# Designing a minibinder for translation initiation factor IF-3

The target is translation initiation factor IF-3 from the Bacteroidota/Chlorobiota group.

Target sequence: MARRRRSKPQPRRREPQTPINDQIQAHTVRVIADGEGQVGVLPLAQAIEIAQNRGMDLVEISPNADPPVAKIMDFGKYRYEQQKKLKEQRKKQAKQGELKEIRFRPRTDDHDYDFKTKHAREFLEEGHKVKAWVQFRGRDIIYKDQGLDILERFTEDLADISKMDQAPTMEGRRMTMMLAPEKKKAGGSKPAPSSDED

Starting binder: GILDYLKDPKFARDALEFLIKLFKKNGGKMEAEKIKYHLIVFFYDHGHNVVITLEEVADIMEEFEDYFMVVRSGDNIYVIFAQ

This is the structural model for those sequences.
């Protein structure tokens, strides 16, 4: 596939348009609607007619499925709300980072730990706070010490780019901690002073 | 609740395989609302016409935590595939 030159830069545009109604190219679509689950697998023309009879649009939400998945909804209202939400999100990012919440298991293996910690590092590097927690369910509470070990390891591994906003603390069946972004040397943290160490 | 379906080992395995294929086709990261619609279809294809909330999507994905990371950011929930 060598037909691509890197083409001309495009002006900033809205996100790619979601195909709706007769813009949908598939001949058959799997149709869903809020509160009903799946309406059926239908020919495109019939699916459009059902949406129009409800005063709504047929919106292709998963073009990659087989058959593609389409949802009956008021697309104009949806588009308005998405644009408003995106504008508000951009204002939040311009002022400060978001809070990203992630979960560990009490018995997290090294692969899963590394995967989650890698993404937490990325969140912190992007200026986001990270709330990490371990959920204990049923008999998992017997692994409370292992959960603490995971969160302490997490704190240590991210110490070079973060500060602890909240130490690991049990809150019901959940052990929760929080890190905020901060560039610093690894291992440079002060001892936990009692107080008044000027 | 919705997690009771996952107590059947065959259904749970089929769901995991479905979700892995779904995420591979979608670049390894998906918003919970989009996952919801695919899960509704998957349940229907297995004989269950269900309604699924966004928190229930997160609960389902967390049953497969070895493969998926649920991230909550403000009012949004999205999921990252570990492979």
């Amino acid at each position: 596939m060598a037909r691509r030159r890197r083409s001309k830069p495009q002006p900033r545009r809205r996100e790619p348009q979601t195909p709706i109604n007769d813009q949908i190219q598939a001949h058959t679509v799997r149709v869903i609607a809020d509160g009903e689950g799946q309406v059926g697998v239908l020919p495109l023309a019939q699916a459009i007619e059902i949406a129009q009879n409800r005063g709504m649009d047929l919106v292709e939400i998963s073009p990659n499925a087989d058959p593609p998945v389409a949802k009956i909804m008021d697309f104009g209202k949806y588009r308005y709300e998405q644009q408003k939400k995106l504008k508000e999100q951009r204002k939040k990012q311009a002022k400060q980072g978001e809070l990203k919440e992630i979960r560990f298991r009490p018995r997290t293996d090294d692969h899963d730990y590394d995967f989650k910690t890698k993404h937490a590092r990325e969140f912190l590097e992007e200026g986001h706070k990270v709330k990490a927690w371990v959920q204990f369910r049923g008999r998992d509470i017997i692994y409370k010490d292992q959960g603490l070990d995971i969160l302490e390891r997490f704190t240590e591994d991210l110490a070079d780019i973060s500060k602890m906003d909240q130490a690991p603390t049990m809150e019901g069946r959940r052990m929760t901690m929080m890190l905020a972004p901060e560039k610093k040397k690894a291992g440079g943290s002060k001892p936990a002073p009692s107080s008044d160490e000027d | 609740g919705i997690l009771d379906y996952l107590k059947d080992p065959k259904f749970a395995r089929d769901a995991l395989e479905f979700l892995i294929k779904l995420f591979k086709k979608n670049g390894g990261k998906m918003e919970a609302e989009k996952i919801k619609y695919h899960l509704i279809v998957f349940f229907y294809d297995h004989g269950h016409n269900v309604v699924i909330t966004l928190e229930e999507v997160a609960d389902i994905m967390e049953e497969f935590e070895d493969y998926f990371m649920v991230v909550r950011s403000g009012d949004n929930i999205y999921v990252i595939f570990a492979q």

All structures and mutation effects here are computed predictions, not measurements.

## Helix 3 and the strands

Binder His38, in helix 3, grazes target Ser62. Does mutating His38 to Gln tend to improve or spoil predicted binding? It seems to do neither, so the starting design stays. Gln38 finds no steady partner, suggesting that this contact contributes little.

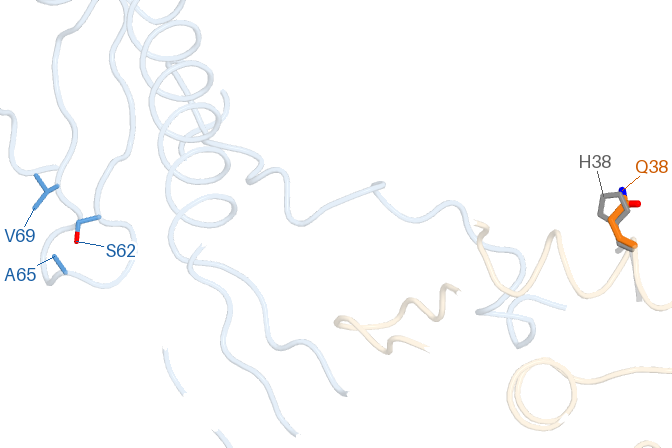
His38 to Gln, with the old side chain gray, the new one orange, and target Ser62, Ala65 and Val69 blue. In every panel, a dashed line is a polar contact in that particular model; some don't hold up in repeat predictions, and the text doesn't count them.

In the binder's strands, Val70 brushes target Glu101 and Ile102, Ser73 hydrogen-bonds to target Glu98 and Lys100, and Asn76 hydrogen-bonds to target Lys85. Is weaker binding predicted for Val70 to Lys, Ser73 to Asn and Asn76 to Gln together? Yes, weaker binding is predicted. The mutant cannot be placed reliably on the target, so its contacts are unknown and no single mutation can be blamed.

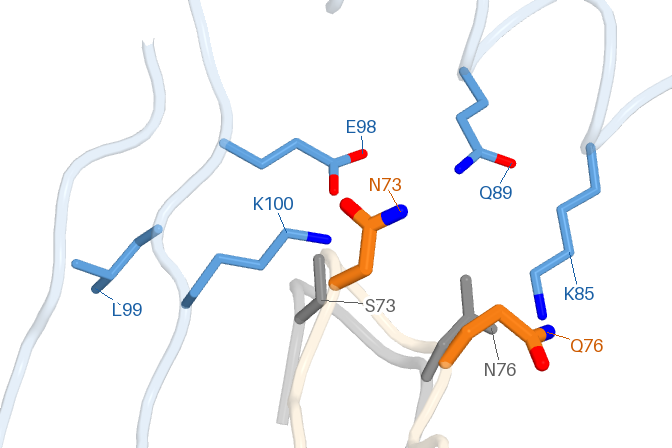
Ser73 to Asn and Asn76 to Gln, overlaid on the earlier pose beside target Lys85, Gln89, Glu98, Leu99 and Lys100.

Binder loop residue Ala82 rests against target Phe115, while the binder's helical Asp4 and Leu54 have no steady target contact. Do Asp4 to Glu, Leu54 to Glu and Ala82 to Lys leave predicted binding intact? Yes, and they improve it, so all three carry forward. Lys82 keeps the Phe115 contact and adds a salt bridge to target Asp112, although binder Val71 loses target Lys100. Neither new glutamate engages the target, making the bridge a plausible but unisolated cause.

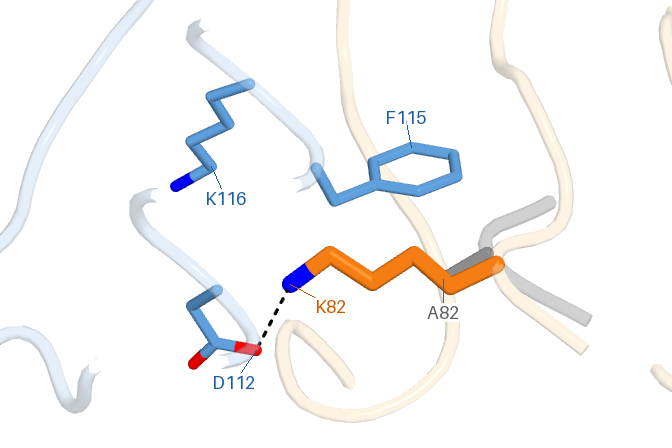
Ala82 to Lys beside target Asp112, Phe115 and Lys116.

Binder Tyr44 lies against target Gln38, Glu63 skims target Arg105, and Ile80, in strand 3, meets target Phe115 and His119. Do Tyr44 to Leu, Glu63 to Asp and Ile80 to Tyr improve or spoil modelled binding? Apparently neither, and they are not kept. Leu44 retains its partner, Asp63 has none, and Tyr80 additionally reaches target Phe123. Packing elsewhere is both gained and lost, so the effects may cancel.

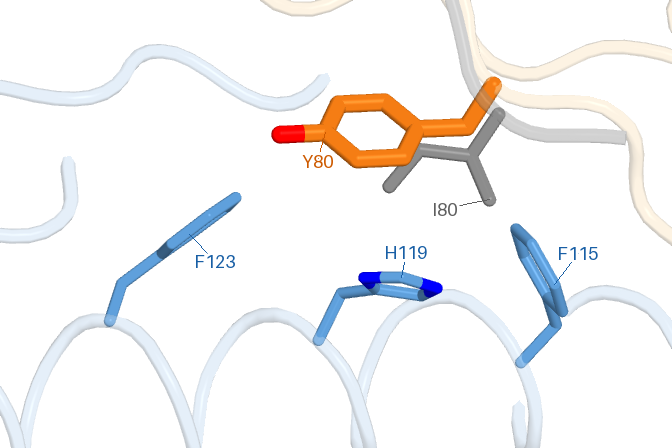
Ile80 to Tyr beside target Phe115, His119 and Phe123.

Binder Val71, in strand 2, touches target Phe123. Would one expect Val71 to Tyr to bind less well than the best design so far? No, comparable binding is expected, and valine stays. The ring meets the same phenylalanine, apparently gaining nothing from its size. Elsewhere, binder Glu63 gains a salt bridge to target Arg105 as Glu65 loses one to target Arg103.

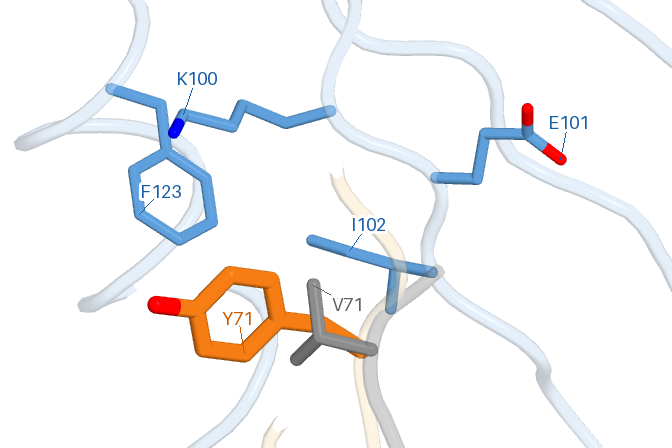
Val71 to Tyr beside target Lys100, Glu101, Ile102 and Phe123.

Binder Arg72, in strand 2, lies against target Glu101 and shares a backbone hydrogen bond with it. Binder Val70 grazes the same residue, and Glu33 grazes target Tyr78. Do Glu33 to Asp, Val70 to Ala and Arg72 to Val leave predicted binding intact? No, they impair it. The Glu101 contacts persist, but Asp33 has no steady partner and binder Ile40 loses target Ile32. Shorter side chains may fit less snugly, though their effects cannot be separated.

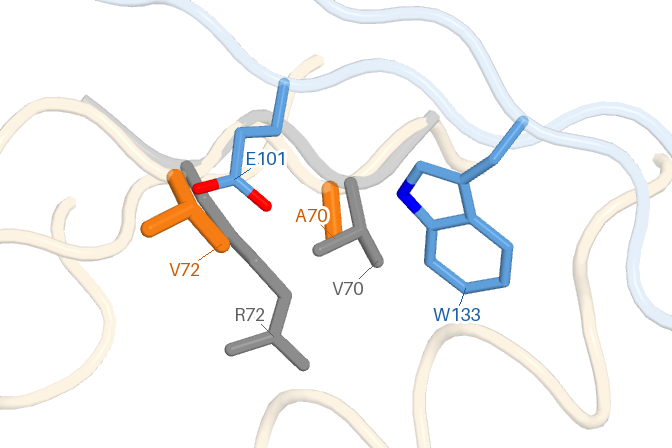
Arg72 to Val and Val70 to Ala beside target Glu101 and Trp133.

## Helices 3 and 4

Binder Tyr37, in helix 3, nestles against target Ile32, Ile61 and Lys71, hydrogen-bonding to the lysine. Does Tyr37 to Asp tend to help or harm computed binding? It seems to do neither, and tyrosine stays. Asp37 keeps those neighbours and forms a salt bridge to Lys71, but sits near negatively charged target Asp34. Binder Glu33 and Lys36 also gain salt bridges, so added attraction may offset the repulsion and the lost ring.

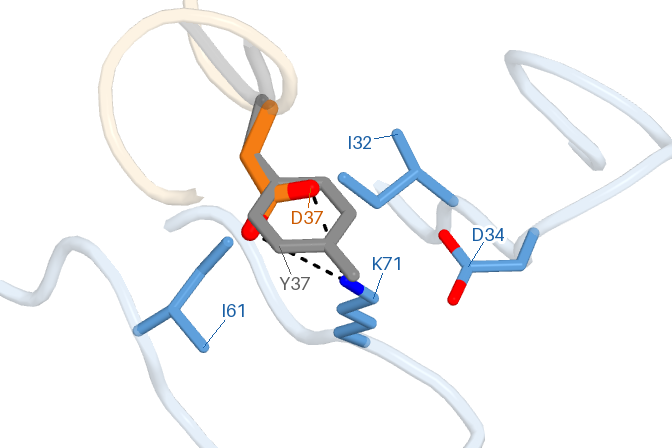
Tyr37 to Asp beside target Ile32, Asp34, Ile61 and Lys71.

Binder Glu62, in helix 4, lies against target Arg103 and forms a salt bridge with it. Is Glu62 to Tyr predicted to bind less well than the best design so far? No, far better binding is predicted, and this mutant becomes the best design so far. Tyr62 gives up the bridge but still contacts Arg103. An aromatic ring can offer arginine a broad surface and a cation–π interaction, which may explain the gain.

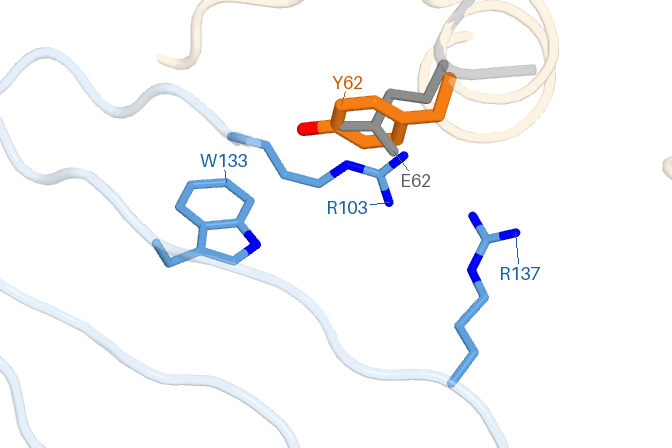
Glu62 to Tyr beside target Arg103, Trp133 and Arg137.

## The loops and neighbouring strands

Binder Lys82 pairs with target Asp112 and touches target Phe115, but now also lies near positively charged target Arg105. Does Lys82 to Trp leave modelled binding intact? No, it impairs it. Trp82 spreads across target His111, Asp112 and Phe115 without a salt bridge, suggesting that the charge pair matters more than added surface.

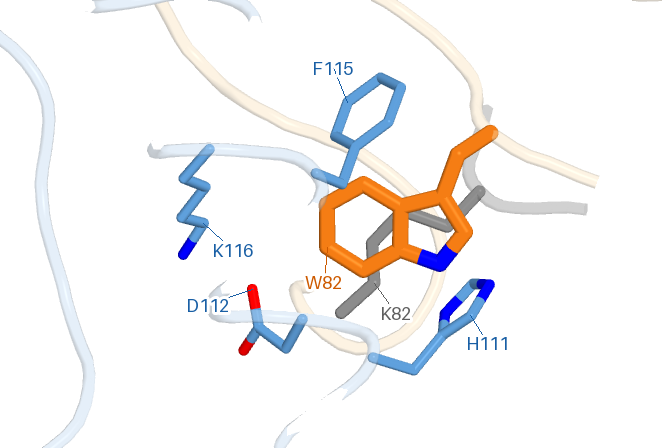
Lys82 to Trp beside target His111, Asp112, Phe115 and Lys116.

Binder Arg72 still meets target Glu101 through packing and a backbone hydrogen bond. Does Arg72 to Leu tend to improve or spoil predicted binding? It tends to improve it, and leucine carries forward. The contacts are unchanged and do not explain the gain. Perhaps leucine covers this spot with less flexibility than arginine.

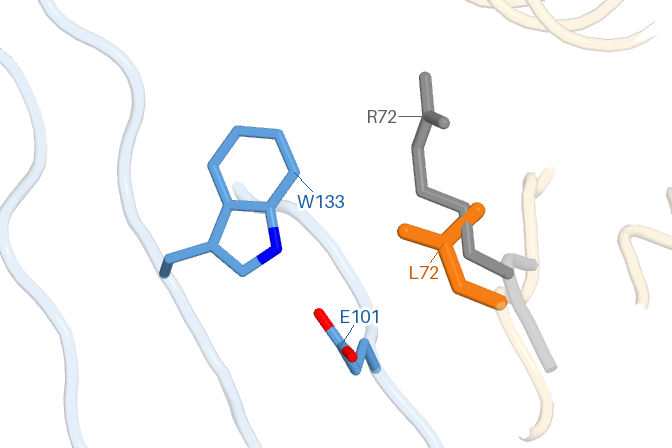
Arg72 to Leu beside target Glu101 and Trp133.

Binder loop residue Glu65 forms salt bridges with target Arg103, Arg105 and Lys116. Binder Asp75 sits near like-charged target Glu88, and Asn76 hydrogen-bonds to target Lys85. Is weaker binding expected from Glu65 to Gln, Asp75 to Trp and Asn76 to Trp? Yes, far weaker binding is expected. Gln65 merely rests on Arg105, while Trp75 and Trp76 meet target Glu88 and Gln89, respectively. Removing the charge facing this basic patch is probably costly, though the tryptophans may share the blame.

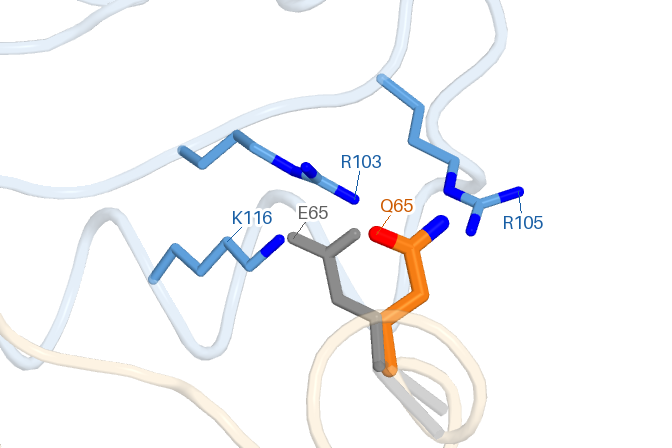
Glu65 to Gln beside target Arg103, Arg105 and Lys116.

Only light contacts link binder Val50 with target Gly37, Tyr78 with target Lys100 and Phe123, and Phe81 with target Phe115. Do Val50 to Ala, Tyr78 to Asn and Phe81 to Ile preserve computed binding? No, they weaken it. Ala50 and Ile81 keep their light contacts, but Asn78 has none. Hydrogen bonds from binder His38 to target Ser62 and binder Gly74 to target Leu99 also disappear. The strand 3 aromatics may support the binder's shape, although neither is tested alone.

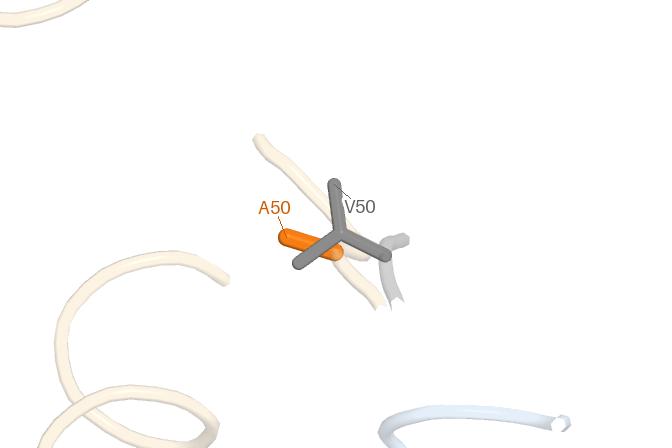
Val50 to Ala, with no target residue near enough to draw.

Binder loop residue Val51 sits against target Gly35. Does Val51 to Gln improve or spoil predicted binding? Seemingly neither, so valine stays. Gln51 skims the target from Ala33 to Gly37. Binder helix 3 loses contacts with target Ile32 and Ser62 but also escapes a like-charge encounter with target Lys71, possibly an even trade.

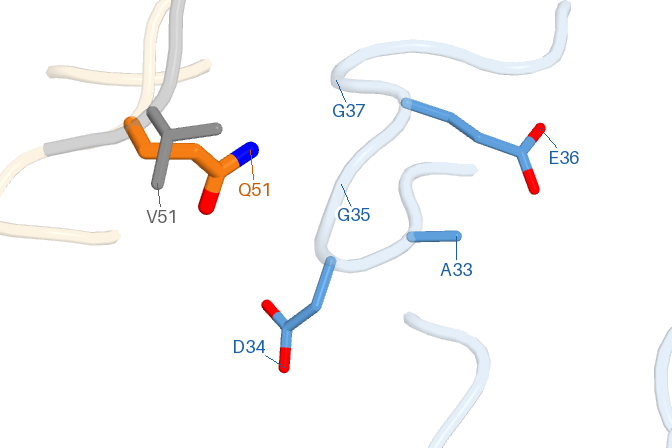
Val51 to Gln beside target Ala33, Asp34, Gly35, Glu36 and Gly37.

Binder Leu72 lies alongside target Glu101, their backbones hydrogen-bonded. Is weaker binding predicted for Leu72 to Asn? Yes, the mutant is predicted to bind less well. Asn72 keeps both contacts, but the backbone bond between binder Gly74 and target Leu99 is lost. Asparagine generally suits strands less well than leucine and may loosen the pairing.

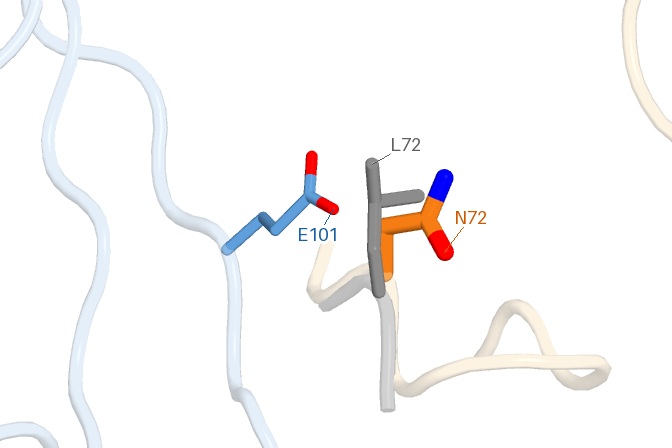
Leu72 to Asn beside target Glu101.

Binder Glu65 bridges to target Arg103, Arg105 and Lys116, and binder Lys82 to target Asp112, while Glu31 in the binder's first strand has no steady target contact. Do Glu31 to Asp, Glu65 to Asp and Lys82 to Tyr leave modelled binding intact? No, they impair it. Asp31 remains unengaged, Asp65 touches Arg105 without bridging to it, and Tyr82 trades its bridge for packing against target His111, Asp112 and Phe115. Either lost charge pair could contribute.

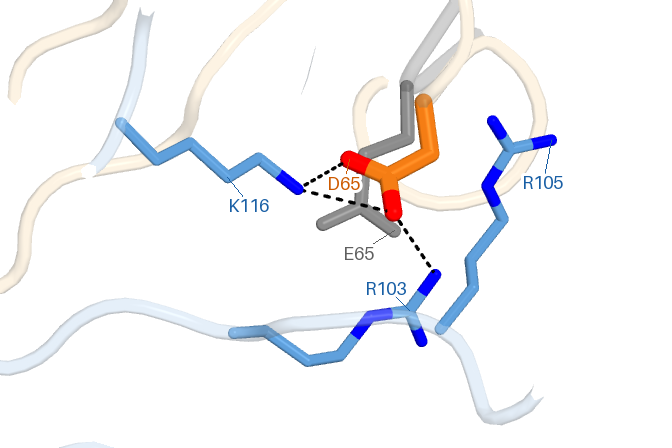
Glu65 to Asp beside target Arg103, Arg105 and Lys116.

Binder Val50 only brushes target Gly37 from its loop. Does Val50 to Phe tend to help or harm predicted binding? It seems to do neither, and is not kept. Phe50 makes the same glancing contact, suggesting that extra bulk finds little to engage here.

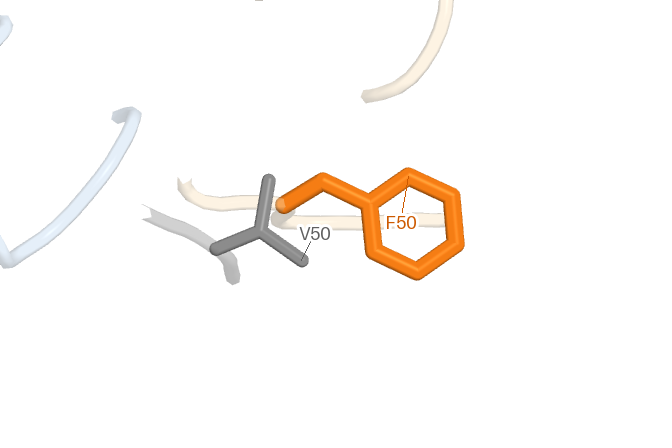
Val50 to Phe, with no target residue near enough to draw.

## The whole interface

The best design overall carries Asp4 to Glu, Leu54 to Glu, Glu62 to Tyr, Arg72 to Leu and Ala82 to Lys. It is predicted to bind far better than the start, with a confidently modelled interface.

Final binder: GILEYLKDPKFARDALEFLIKLFKKNGGKMEAEKIKYHLIVFFYDHGHNVVITEEEVADIMYEFEDYFMVVLSGDNIYVIFKQ

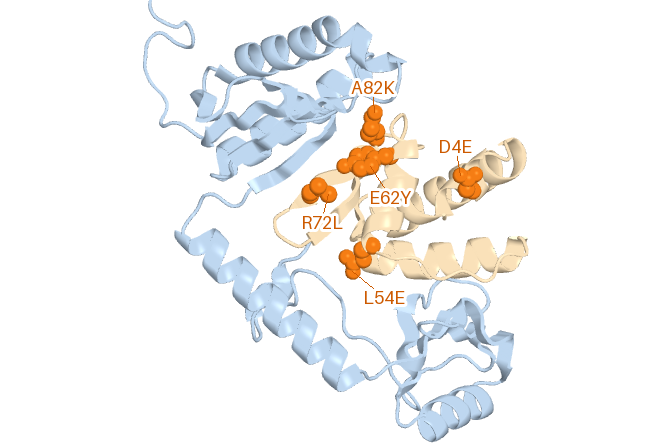
The final complex, with the target pale blue, the binder pale orange and the mutated side chains as orange spheres.

The predictions favor tyrosine at binder position 62 against target Arg103, and leucine at 72, where the binder's backbone pairs with the target's strand. Single mutations support both choices, as well as lysine over tryptophan at 82, beside target Asp112. Glutamate at 65 appears to suit target Arg103, Arg105 and Lys116, although that evidence comes from combined mutations.

Around these positions, the model keeps the binder's nonpolar Met69, Val71 and Ile80 against the target patch of Phe115, His119 and Phe123. Binder Ser73 and Asn76 supply hydrogen bonds, and helix 3 places Tyr37 against target Lys71 and Asp45 against target Arg30. Binder positions 37, 38, 50, 51 and 71 tolerate the single replacements tried, without benefit.

The predictions disfavor asparagine at 72 and aromatic bulk in place of the charge at 82. Less certainly, they argue against shortening or neutralizing Glu65, removing the rings at 78 and 81 together, or changing 70, 73 and 76 at once. Each salt bridge needs its own test, since trading one for a ring is favored at 62 and disfavored at 82.